The problem here is to cover a surface that is greasy in the middle and charged around the rim. The target is tail completion protein gp17 from Bacillaceae, possibly one domain of it; proteins of this kind help finish the assembly of phage tails. The binder is a small helical protein of 94 residues. A side chain facing such a surface must fill space without crowding, and any charge it carries must find a partner. Nothing here was measured in a laboratory: the structures are predicted, and each effect is called from how well a structure prediction model rates the interface.

Target sequence: MDSLDMFYQALKADPYISEQVGPRIKYYEYPESGDVDKPYMVLEEIAPSEPGSYADGTWLTLSVFVHVEIWSPNRTTTRLLAEKVRDHIWDTFKIRQVGGLTEYDNEVFRDARRYQGSVYREDLDQL

Starting binder, the first template: SEEIRRLLEEVVRLLREYMPDAPGVEEFERLLAEATPSEREIAREFLEILAEALRRIKEERGKVSPEEEMRKANEAYIFMLILRVLLRRAIAAR

The two are predicted to dock like this:
Amino acid sequence: MDSLDMFYQALKADPYISEQVGPRIKYYEYPESGDVDKPYMVLEEIAPSEPGSYADGTWLTLSVFVHVEIWSPNRTTTRLLAEKVRDHIWDTFKIRQVGGLTEYDNEVFRDARRYQGSVYREDLDQL
Amino acid sequence: SEEIRRLLEEVVRLLREYMPDAPGVEEFERLLAEATPSEREIAREFLEILAEALRRIKEERGKVSPEEEMRKANEAYIFMLILRVLLRRAIAAR
Repeated sequence: MDSLDMFYQALKADPYISEQVGPRIKYYEYPESGDVDKPYMVLEEIAPSEPGSYADGTWLTLSVFVHVEIWSPNRTTTRLLAEKVRDHIWDTFKIRQVGGLTEYDNEVFRDARRYQGSVYREDLDQL
Repeated sequence: SEEIRRLLEEVVRLLREYMPDAPGVEEFERLLAEATPSEREIAREFLEILAEALRRIKEERGKVSPEEEMRKANEAYIFMLILRVLLRRAIAAR
């Protein structure tokens, strides 16, 4: 179980993301057989997650560094999905966007953002 | 569902061997009672992944260092807490 599983399950739980993307959230690459006329997402782990900041034999944080791509034939849909992912990831994990870019090529819009930070045990316990 | 309850009981039992303070079955049952079918399916997938991870930690005992064993247990604990957060937020939004 890694940060990709964490992101995948959290993103799937959001009603808007689930409605727009459905099952089209893949790790590292989108299959050639996949539907490209609808929005899809690609997740990539940039660095392995590791527990850290131990106190009294227990962890206090988990490091996260994940890349999220959104591909869609519609500019507004791509932007809205990207904003929803950013906000949902912040609301769930307190992990913020640390970079990103947008591209348009061959009538397909791409939004690629990176999320980096630490998930704090105390924050999850209180939520 | 009976499958979700079995997974939950297994996950809590295995996780509490490392973290006695881990959330209990009763807390999650209350959340799942308020969950939609879609949210229960998400929970089932979470619990299935957690159960598999925890079983592997137990199988690897003695083959990996105690530090590596505890690191993996902490990751599983984090995923359990994330499931709780996702369920709580979904219920609160209604």

On the target, Met6, Ala10, Ala13, Phe93 and Leu124 offer nonpolar surface on helices, with Trp59 and Leu62 nearby. Asp2, Asp5, Glu50, Asp91 and Asp125 bring negative charge; Lys12 and Arg121 bring positive charge. The starting binder has no reliably predicted placement on this surface, so its contacts cannot be read. Each design below changes the current template, and a change is kept only if the prediction improves.

Design 1: I82T

The change is I82T, on the binder's helix 4. By the model's reckoning, the I82T variant is about as good a binder as the template. Isoleucine is purely nonpolar; threonine is a little smaller and carries a hydroxyl. Neither version is placed reliably, so the contacts cannot say why the swap is neutral. The template stays as it was.

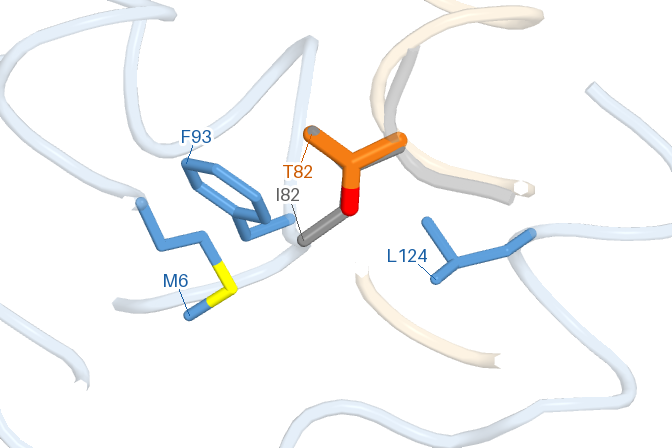
Close-up of I82T, with the old side chain in gray, the new one in orange and the target's Met6, Phe93 and Leu124 in blue. Dashes in these pictures mark polar contacts in a single prediction; a bond that most other predictions lack is treated as absent in the text.

Design 2: E75F

The change is E75F, also on helix 4. In summary, for E75F and binding to the target, the predicted direction is steeply upward. Glu75 has no readable contacts, because the template has no dependable placement. Phe75 does: it packs against the target's Met1, Asp2, Ser49 and Leu62. A likely reason is that a large aromatic ring suits the nonpolar Met1 and Leu62 better than a charged carboxylate does. F75 joins the template.

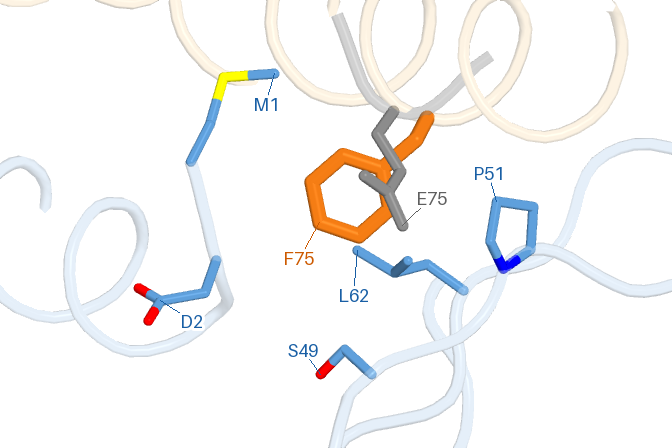
Close-up of E75F with the target's Met1, Asp2, Ser49, Pro51 and Leu62.

Design 3: R71K

The change is R71K, one helical turn before Phe75. R71K is expected to improve binding. Arg71 forms a salt bridge with the target's Glu50 and packs on Pro51 and Trp59. Lys71 keeps the salt bridge and the Pro51 contact but gives up Trp59. Elsewhere, the binder's Arg88 gains a hydrogen bond to the backbone of the target's Asp125, while Leu50 loses Met1. Both residues are positively charged, which suits Glu50, but the contacts do not show clearly why lysine does better. K71 joins the template.

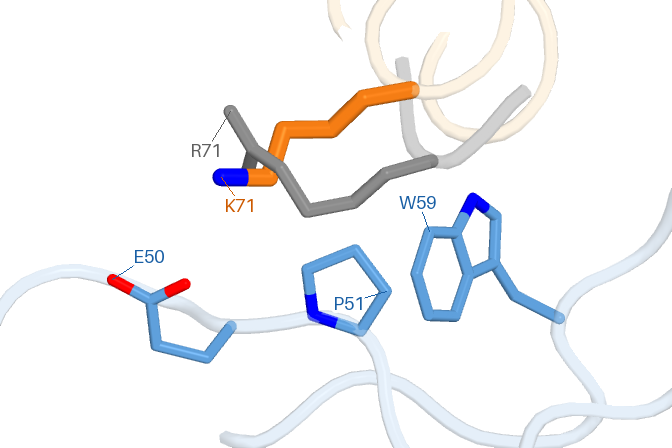
Close-up of R71K with the target's Glu50, Pro51 and Trp59.

Design 4: D21N

The change is D21N, in a loop of the binder. Assessed with D21N, the binder is predicted to underperform the template by a wide margin. The swap removes a negative charge and leaves the size almost unchanged. Neither Asp21 nor Asn21 has a steady contact with the target, and the one difference elsewhere is a gain, Leu50 packing on the target's Met1. The contacts therefore do not explain the drop. Asp21 stays.

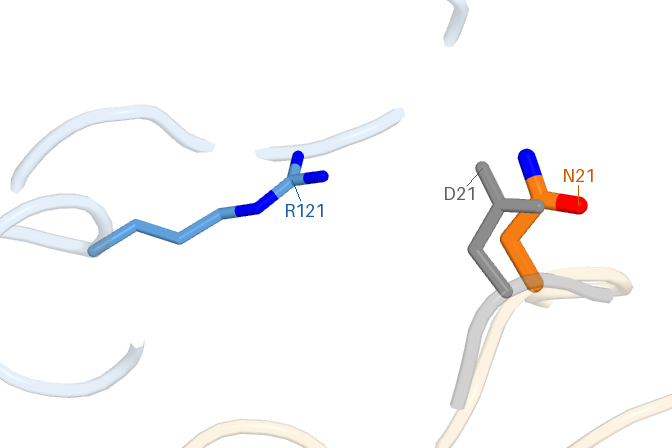
Close-up of D21N with the target's Arg121.

Design 5: K71V

The change is K71V, back at the position facing Glu50. With K71V, this binder is predicted to underperform the template in binding the target. Lys71 holds a salt bridge with the target's Glu50 and packs on Pro51. Val71 has no charge to offer and makes only slight contact with Pro51 and Trp59. The loss of the ionic partner for Glu50 probably matters, since both arginine and lysine supply it and valine cannot. Lys71 stays.

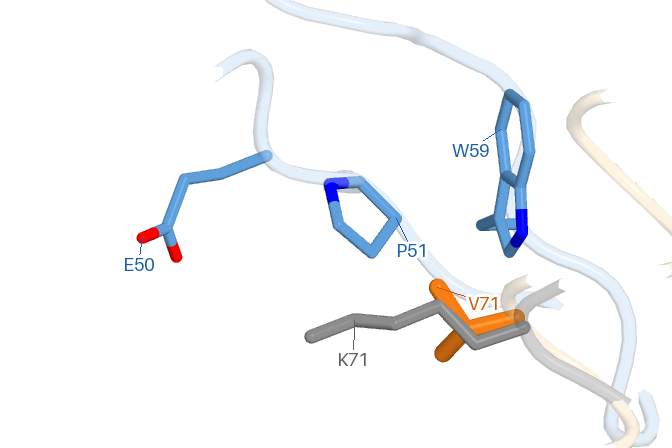
Close-up of K71V with the target's Glu50, Pro51 and Trp59.

Design 6: F46M

The change is F46M, on the binder's helix 3. Carrying F46M, the binder is predicted to attach to the target much more firmly. Phe46 packs on the target's Gln9, and so does Met46. Around it, the binder's Ile42 gains a contact with Lys12, while Leu86 loses one with Thr92. One possible reading is that a flexible chain without a ring sits more easily beside the polar Gln9, though the contact itself looks the same. M46 joins the template.

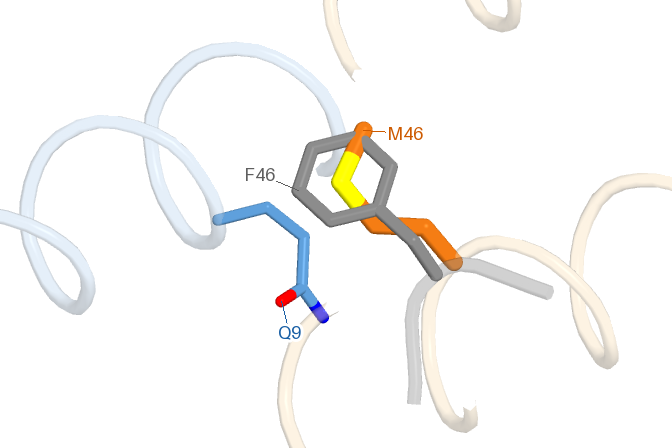
Close-up of F46M with the target's Gln9.

Design 7: E67D

The change is E67D, near the start of helix 4. By the model's reckoning, the E67D variant is a much weaker binder than the template. Both residues are acidic, but aspartate is one carbon shorter. Glu67 just reaches the target's Trp59, and Asp67 has no steady contact at all. The shorter reach may contribute, yet so slight a contact hardly accounts for so large a predicted drop. Glu67 stays.

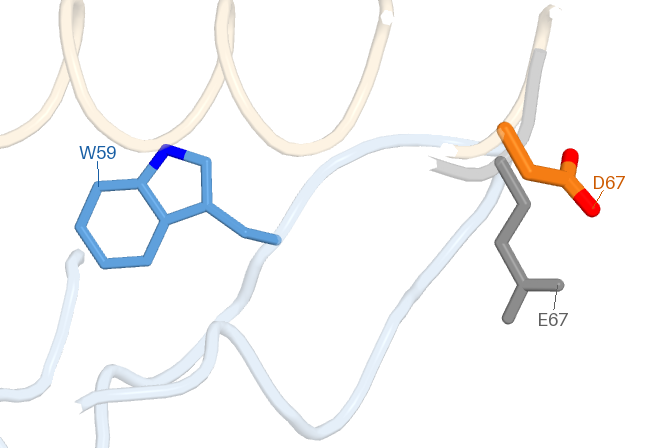
Close-up of E67D with the target's Trp59.

Design 8: M46V and I82T

Two changes come together: M46V on helix 3 and I82T on helix 4. In summary, for M46V with I82T and binding to the target, the predicted direction is upward. Val46 keeps the contact with the target's Gln9. Ile82 packs on Met6, Phe93 and Leu124, whereas Thr82 keeps only Phe93. The binder's Ile78 picks up Met6, and Val85 lets go of Thr92. I82T alone was neutral in the starting binder, but that background was different, so the gain cannot be assigned to either change. V46 and T82 both join the template.

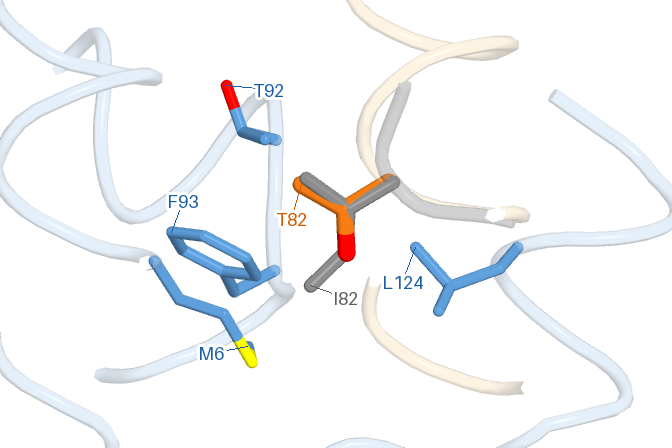
Close-up of I82T with the target's Met6, Thr92, Phe93 and Leu124.

Design 9: F79L

The change is F79L, on helix 4. F79L is expected to weaken binding severely. Phe79 packs on the target's Met1, Asp5, Met6 and Gln9. With Leu79 the model no longer settles on a reliable placement, so no new contacts can be read. Leucine is still nonpolar but smaller and without a ring, so it probably cannot cover the same four residues. Phe79 stays.

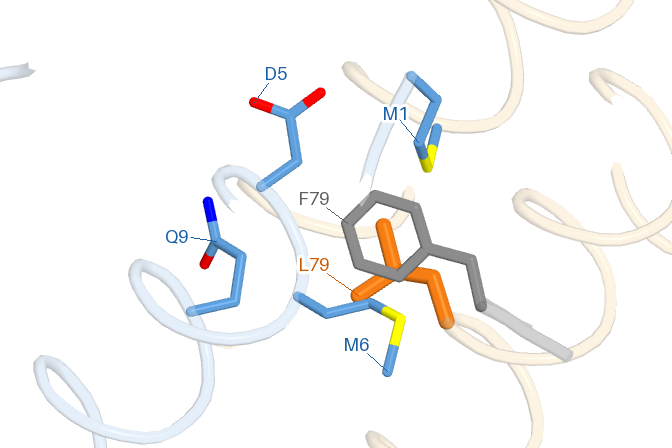
Close-up of F79L with the target's Met1, Asp5, Met6 and Gln9.

Design 10: L86Y

The change is L86Y, further along helix 4. Assessed with L86Y, the binder is predicted to fall far short of the template. Leu86 packs on the target's Ala10 and Ala13, two of the smallest side chains on the surface. The tyrosine version has no trustworthy placement. Tyrosine is bulkier and adds a hydroxyl, and that extra size is the likely difficulty against a patch leucine already covers. Leu86 stays.

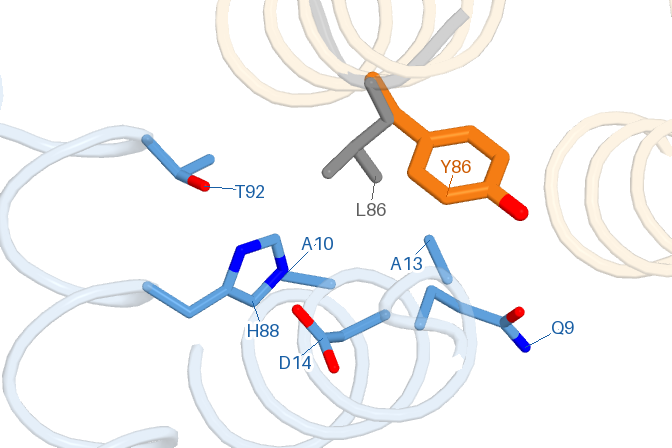
Close-up of L86Y, the variant laid onto the earlier design's pose, with the target's Gln9, Ala10, Ala13, Asp14, His88 and Thr92.

Design 11: F75V

The change is F75V, at the position altered in design 2. With F75V, this binder is predicted to underperform the template by a large margin. Phe75 now packs on the target's Met1, Asp2, Met6 and Leu62. With Val75 the predicted placement is lost. Valine is nonpolar too, so greasiness alone does not seem to be enough; the size of the phenylalanine probably counts. Phe75 stays.

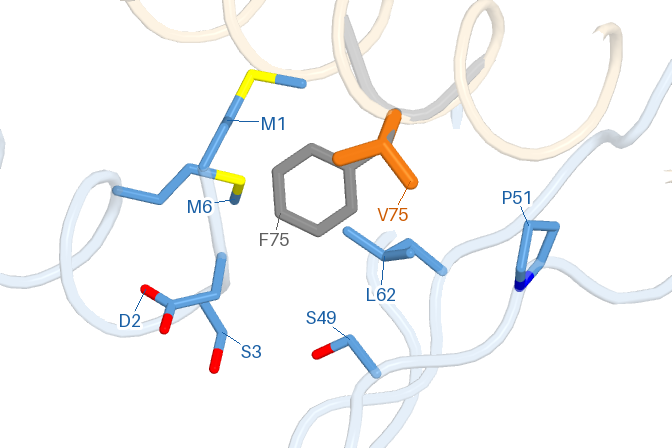
Close-up of F75V, the variant laid onto the earlier design's pose, with the target's Met1, Asp2, Ser3, Met6, Ser49, Pro51 and Leu62.

Design 12: I78Y

The change is I78Y, on helix 4. Carrying I78Y, the binder is predicted to attach to the target far less firmly. Ile78 packs on the target's Met6 and Leu62, a purely nonpolar pair. Tyr78 gives no dependable placement. The larger, partly polar side chain is probably a poor substitute for a compact one between these two residues. Ile78 stays.

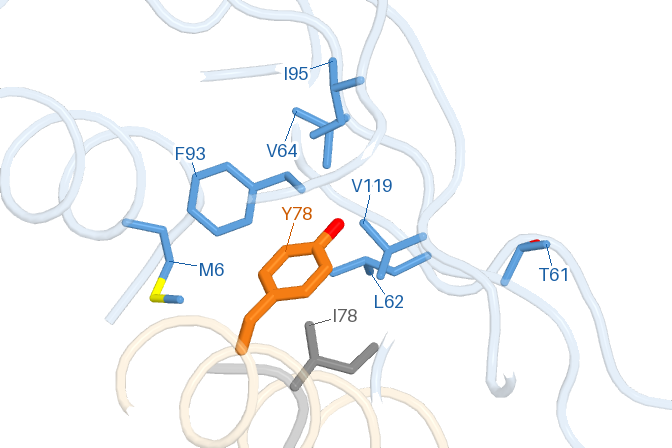
Close-up of I78Y with the target's Met6, Thr61, Leu62, Val64, Phe93, Ile95 and Val119.

Design 13: I49R

The change is I49R, on helix 3. By the model's reckoning, the I49R variant is a much weaker binder than the template. Ile49 packs on the target's Met1 and Asp5. Arg49 forms a salt bridge with Asp5, and the binder's Lys71 gains one with Glu50. Against that, Ile42 loses Lys12, Glu45 loses its hydrogen bond to Gln9, and Ala53 loses Met1. The new charge pairs apparently do not repay the lost packing. Ile49 stays.

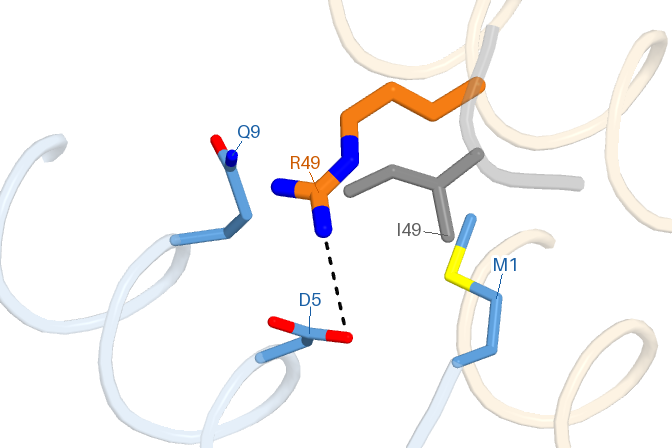
Close-up of I49R with the target's Met1, Asp5 and Gln9.

Design 14: E45M

The change is E45M, on helix 3. In summary, for E45M and binding to the target, the predicted direction is sharply downward. Glu45 forms a hydrogen bond with the target's Gln9 and a salt bridge with Lys12. Met45 can make no salt bridge, and the model finds no reliable placement for the variant. Leaving the positive Lys12 without its acidic partner is a plausible cause. Glu45 stays.

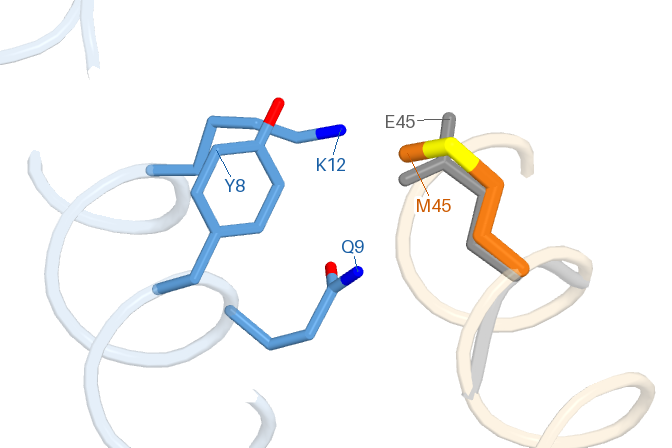
Close-up of E45M, the variant laid onto the earlier design's pose, with the target's Tyr8, Gln9 and Lys12.

Design 15: L81M

The change is L81M, on helix 4. L81M is expected to weaken binding greatly. Leu81 packs on the target's Arg121 and Leu124. With Met81 the placement becomes unreliable. The two side chains are similar in size and both nonpolar, so the contacts give no clear reason for such a large effect. Leu81 stays.

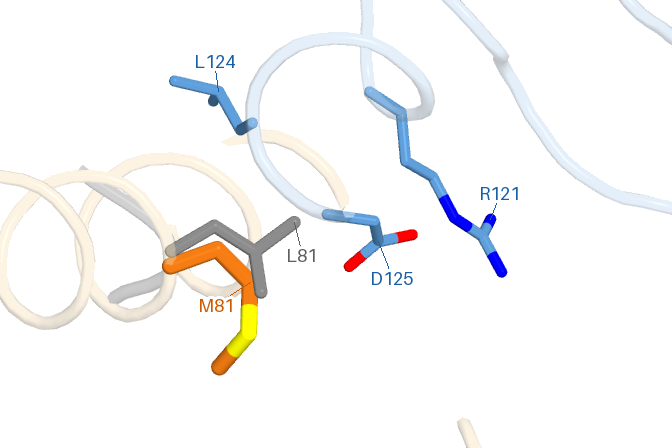
Close-up of L81M, the variant laid onto the earlier design's pose, with the target's Arg121, Leu124 and Asp125.

Design 16: I42V and F75L

Two changes come together: I42V on helix 3 and F75L on helix 4. Assessed with both, the binder is predicted to perform far below the template. Ile42 packs on the target's Lys12 and Ala13; Phe75 packs on Met1, Asp2, Met6 and Leu62. The double variant has no reliable placement. Both changes shrink a nonpolar side chain, so lost coverage is a reasonable suspicion, but the pair does not show how much each contributes. Ile42 and Phe75 stay.

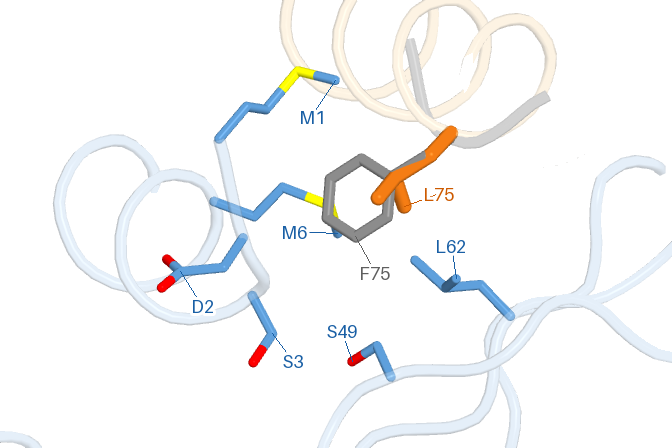
Close-up of F75L, the variant laid onto the earlier design's pose, with the target's Met1, Asp2, Ser3, Met6, Ser49 and Leu62.

Design 17: V46I and L81V

Again two changes come together: V46I on helix 3 and L81V on helix 4. With this pair, the binder is predicted to underperform the template by a wide margin. Val46 packs on the target's Gln9, and Leu81 on Arg121 and Leu124; the variant has no dependable placement. Position 81 also responded badly to methionine, which makes L81V a suspect, but V46I was not tried alone and cannot be cleared. Val46 and Leu81 stay.

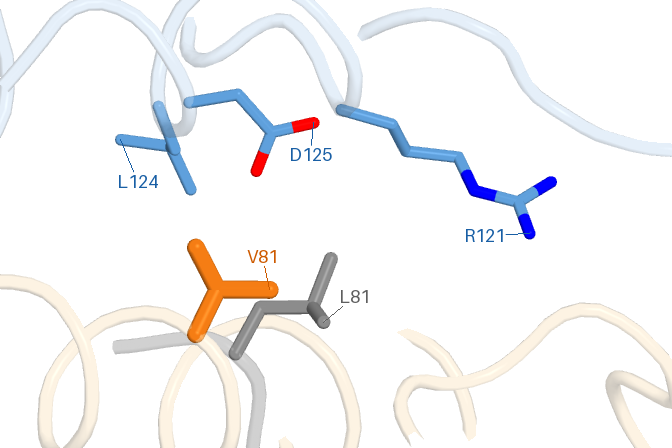
Close-up of L81V with the target's Arg121, Leu124 and Asp125.

Design 18: R89K

The change is R89K, near the end of helix 4. Carrying R89K, the binder is predicted to attach to the target with about equal firmness. Arg89 has a salt bridge with the target's Asp91, packs on it, and hydrogen bonds to His88 and Thr92. Lys89 keeps only the salt bridge. Elsewhere, Val85 gains Thr92 and Ile78 loses Met6. The shared positive charge opposite Asp91 may be what matters most here. Arg89 stays.

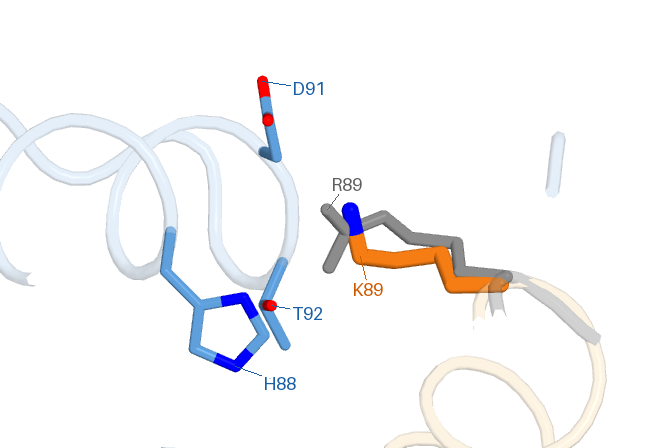
Close-up of R89K with the target's His88, Asp91 and Thr92.

The best design

The best design overall is the template left by design 8. It differs from the starting binder by F46V, R71K, E75F and I82T, and is predicted to bind far better, with a confidently modelled interface.

Final binder: SEEIRRLLEEVVRLLREYMPDAPGVEEFERLLAEATPSEREIAREVLEILAEALRRIKEERGKVSPEEEMKKANFAYIFMLTLRVLLRRAIAAR

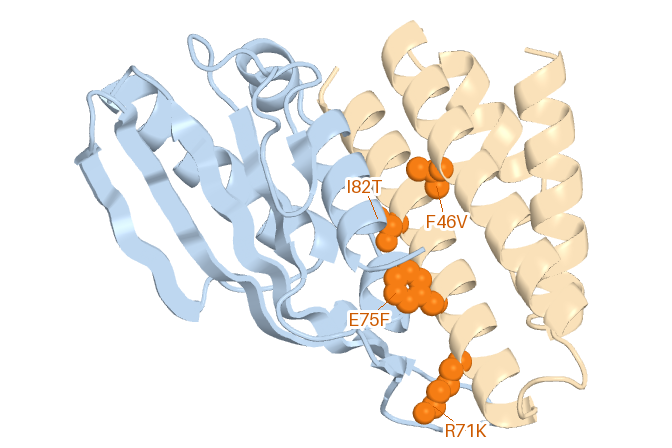
The whole final complex, with the target in pale blue, the binder in pale orange and the side chains that differ from the start as orange spheres.

What this target wants from a binder

The predictions favor two neighboring helices that present a nonpolar core with charges placed at chosen points. On helix 4, Phe75 and Phe79 cover the region around the target's Met1 and Met6, and smaller nonpolar residues look like poor replacements. Ile78 and Leu86 call for compact nonpolar side chains; tyrosine is disfavored at both. Leu81 is best left alone: methionine is predicted to do badly, and valine did so only alongside V46I.

On helix 3, Ile49 is favored over arginine, even though arginine finds a salt bridge. Position 46, beside Gln9, favors methionine over phenylalanine; valine is promising too, but its gain came together with I82T. Ile42 is worth keeping, though it was tested only in a pair.

Charge should answer charge. Glu45 suits Lys12, a basic residue at 71 suits Glu50, with lysine favored over arginine, and either arginine or lysine at 89 suits Asp91. The predictions also favor keeping Glu67 and Asp21, although their contacts explain little. Above all, they advise against trimming the large aromatics, crowding the compact positions, or giving up a nonpolar contact merely to gain a charged one.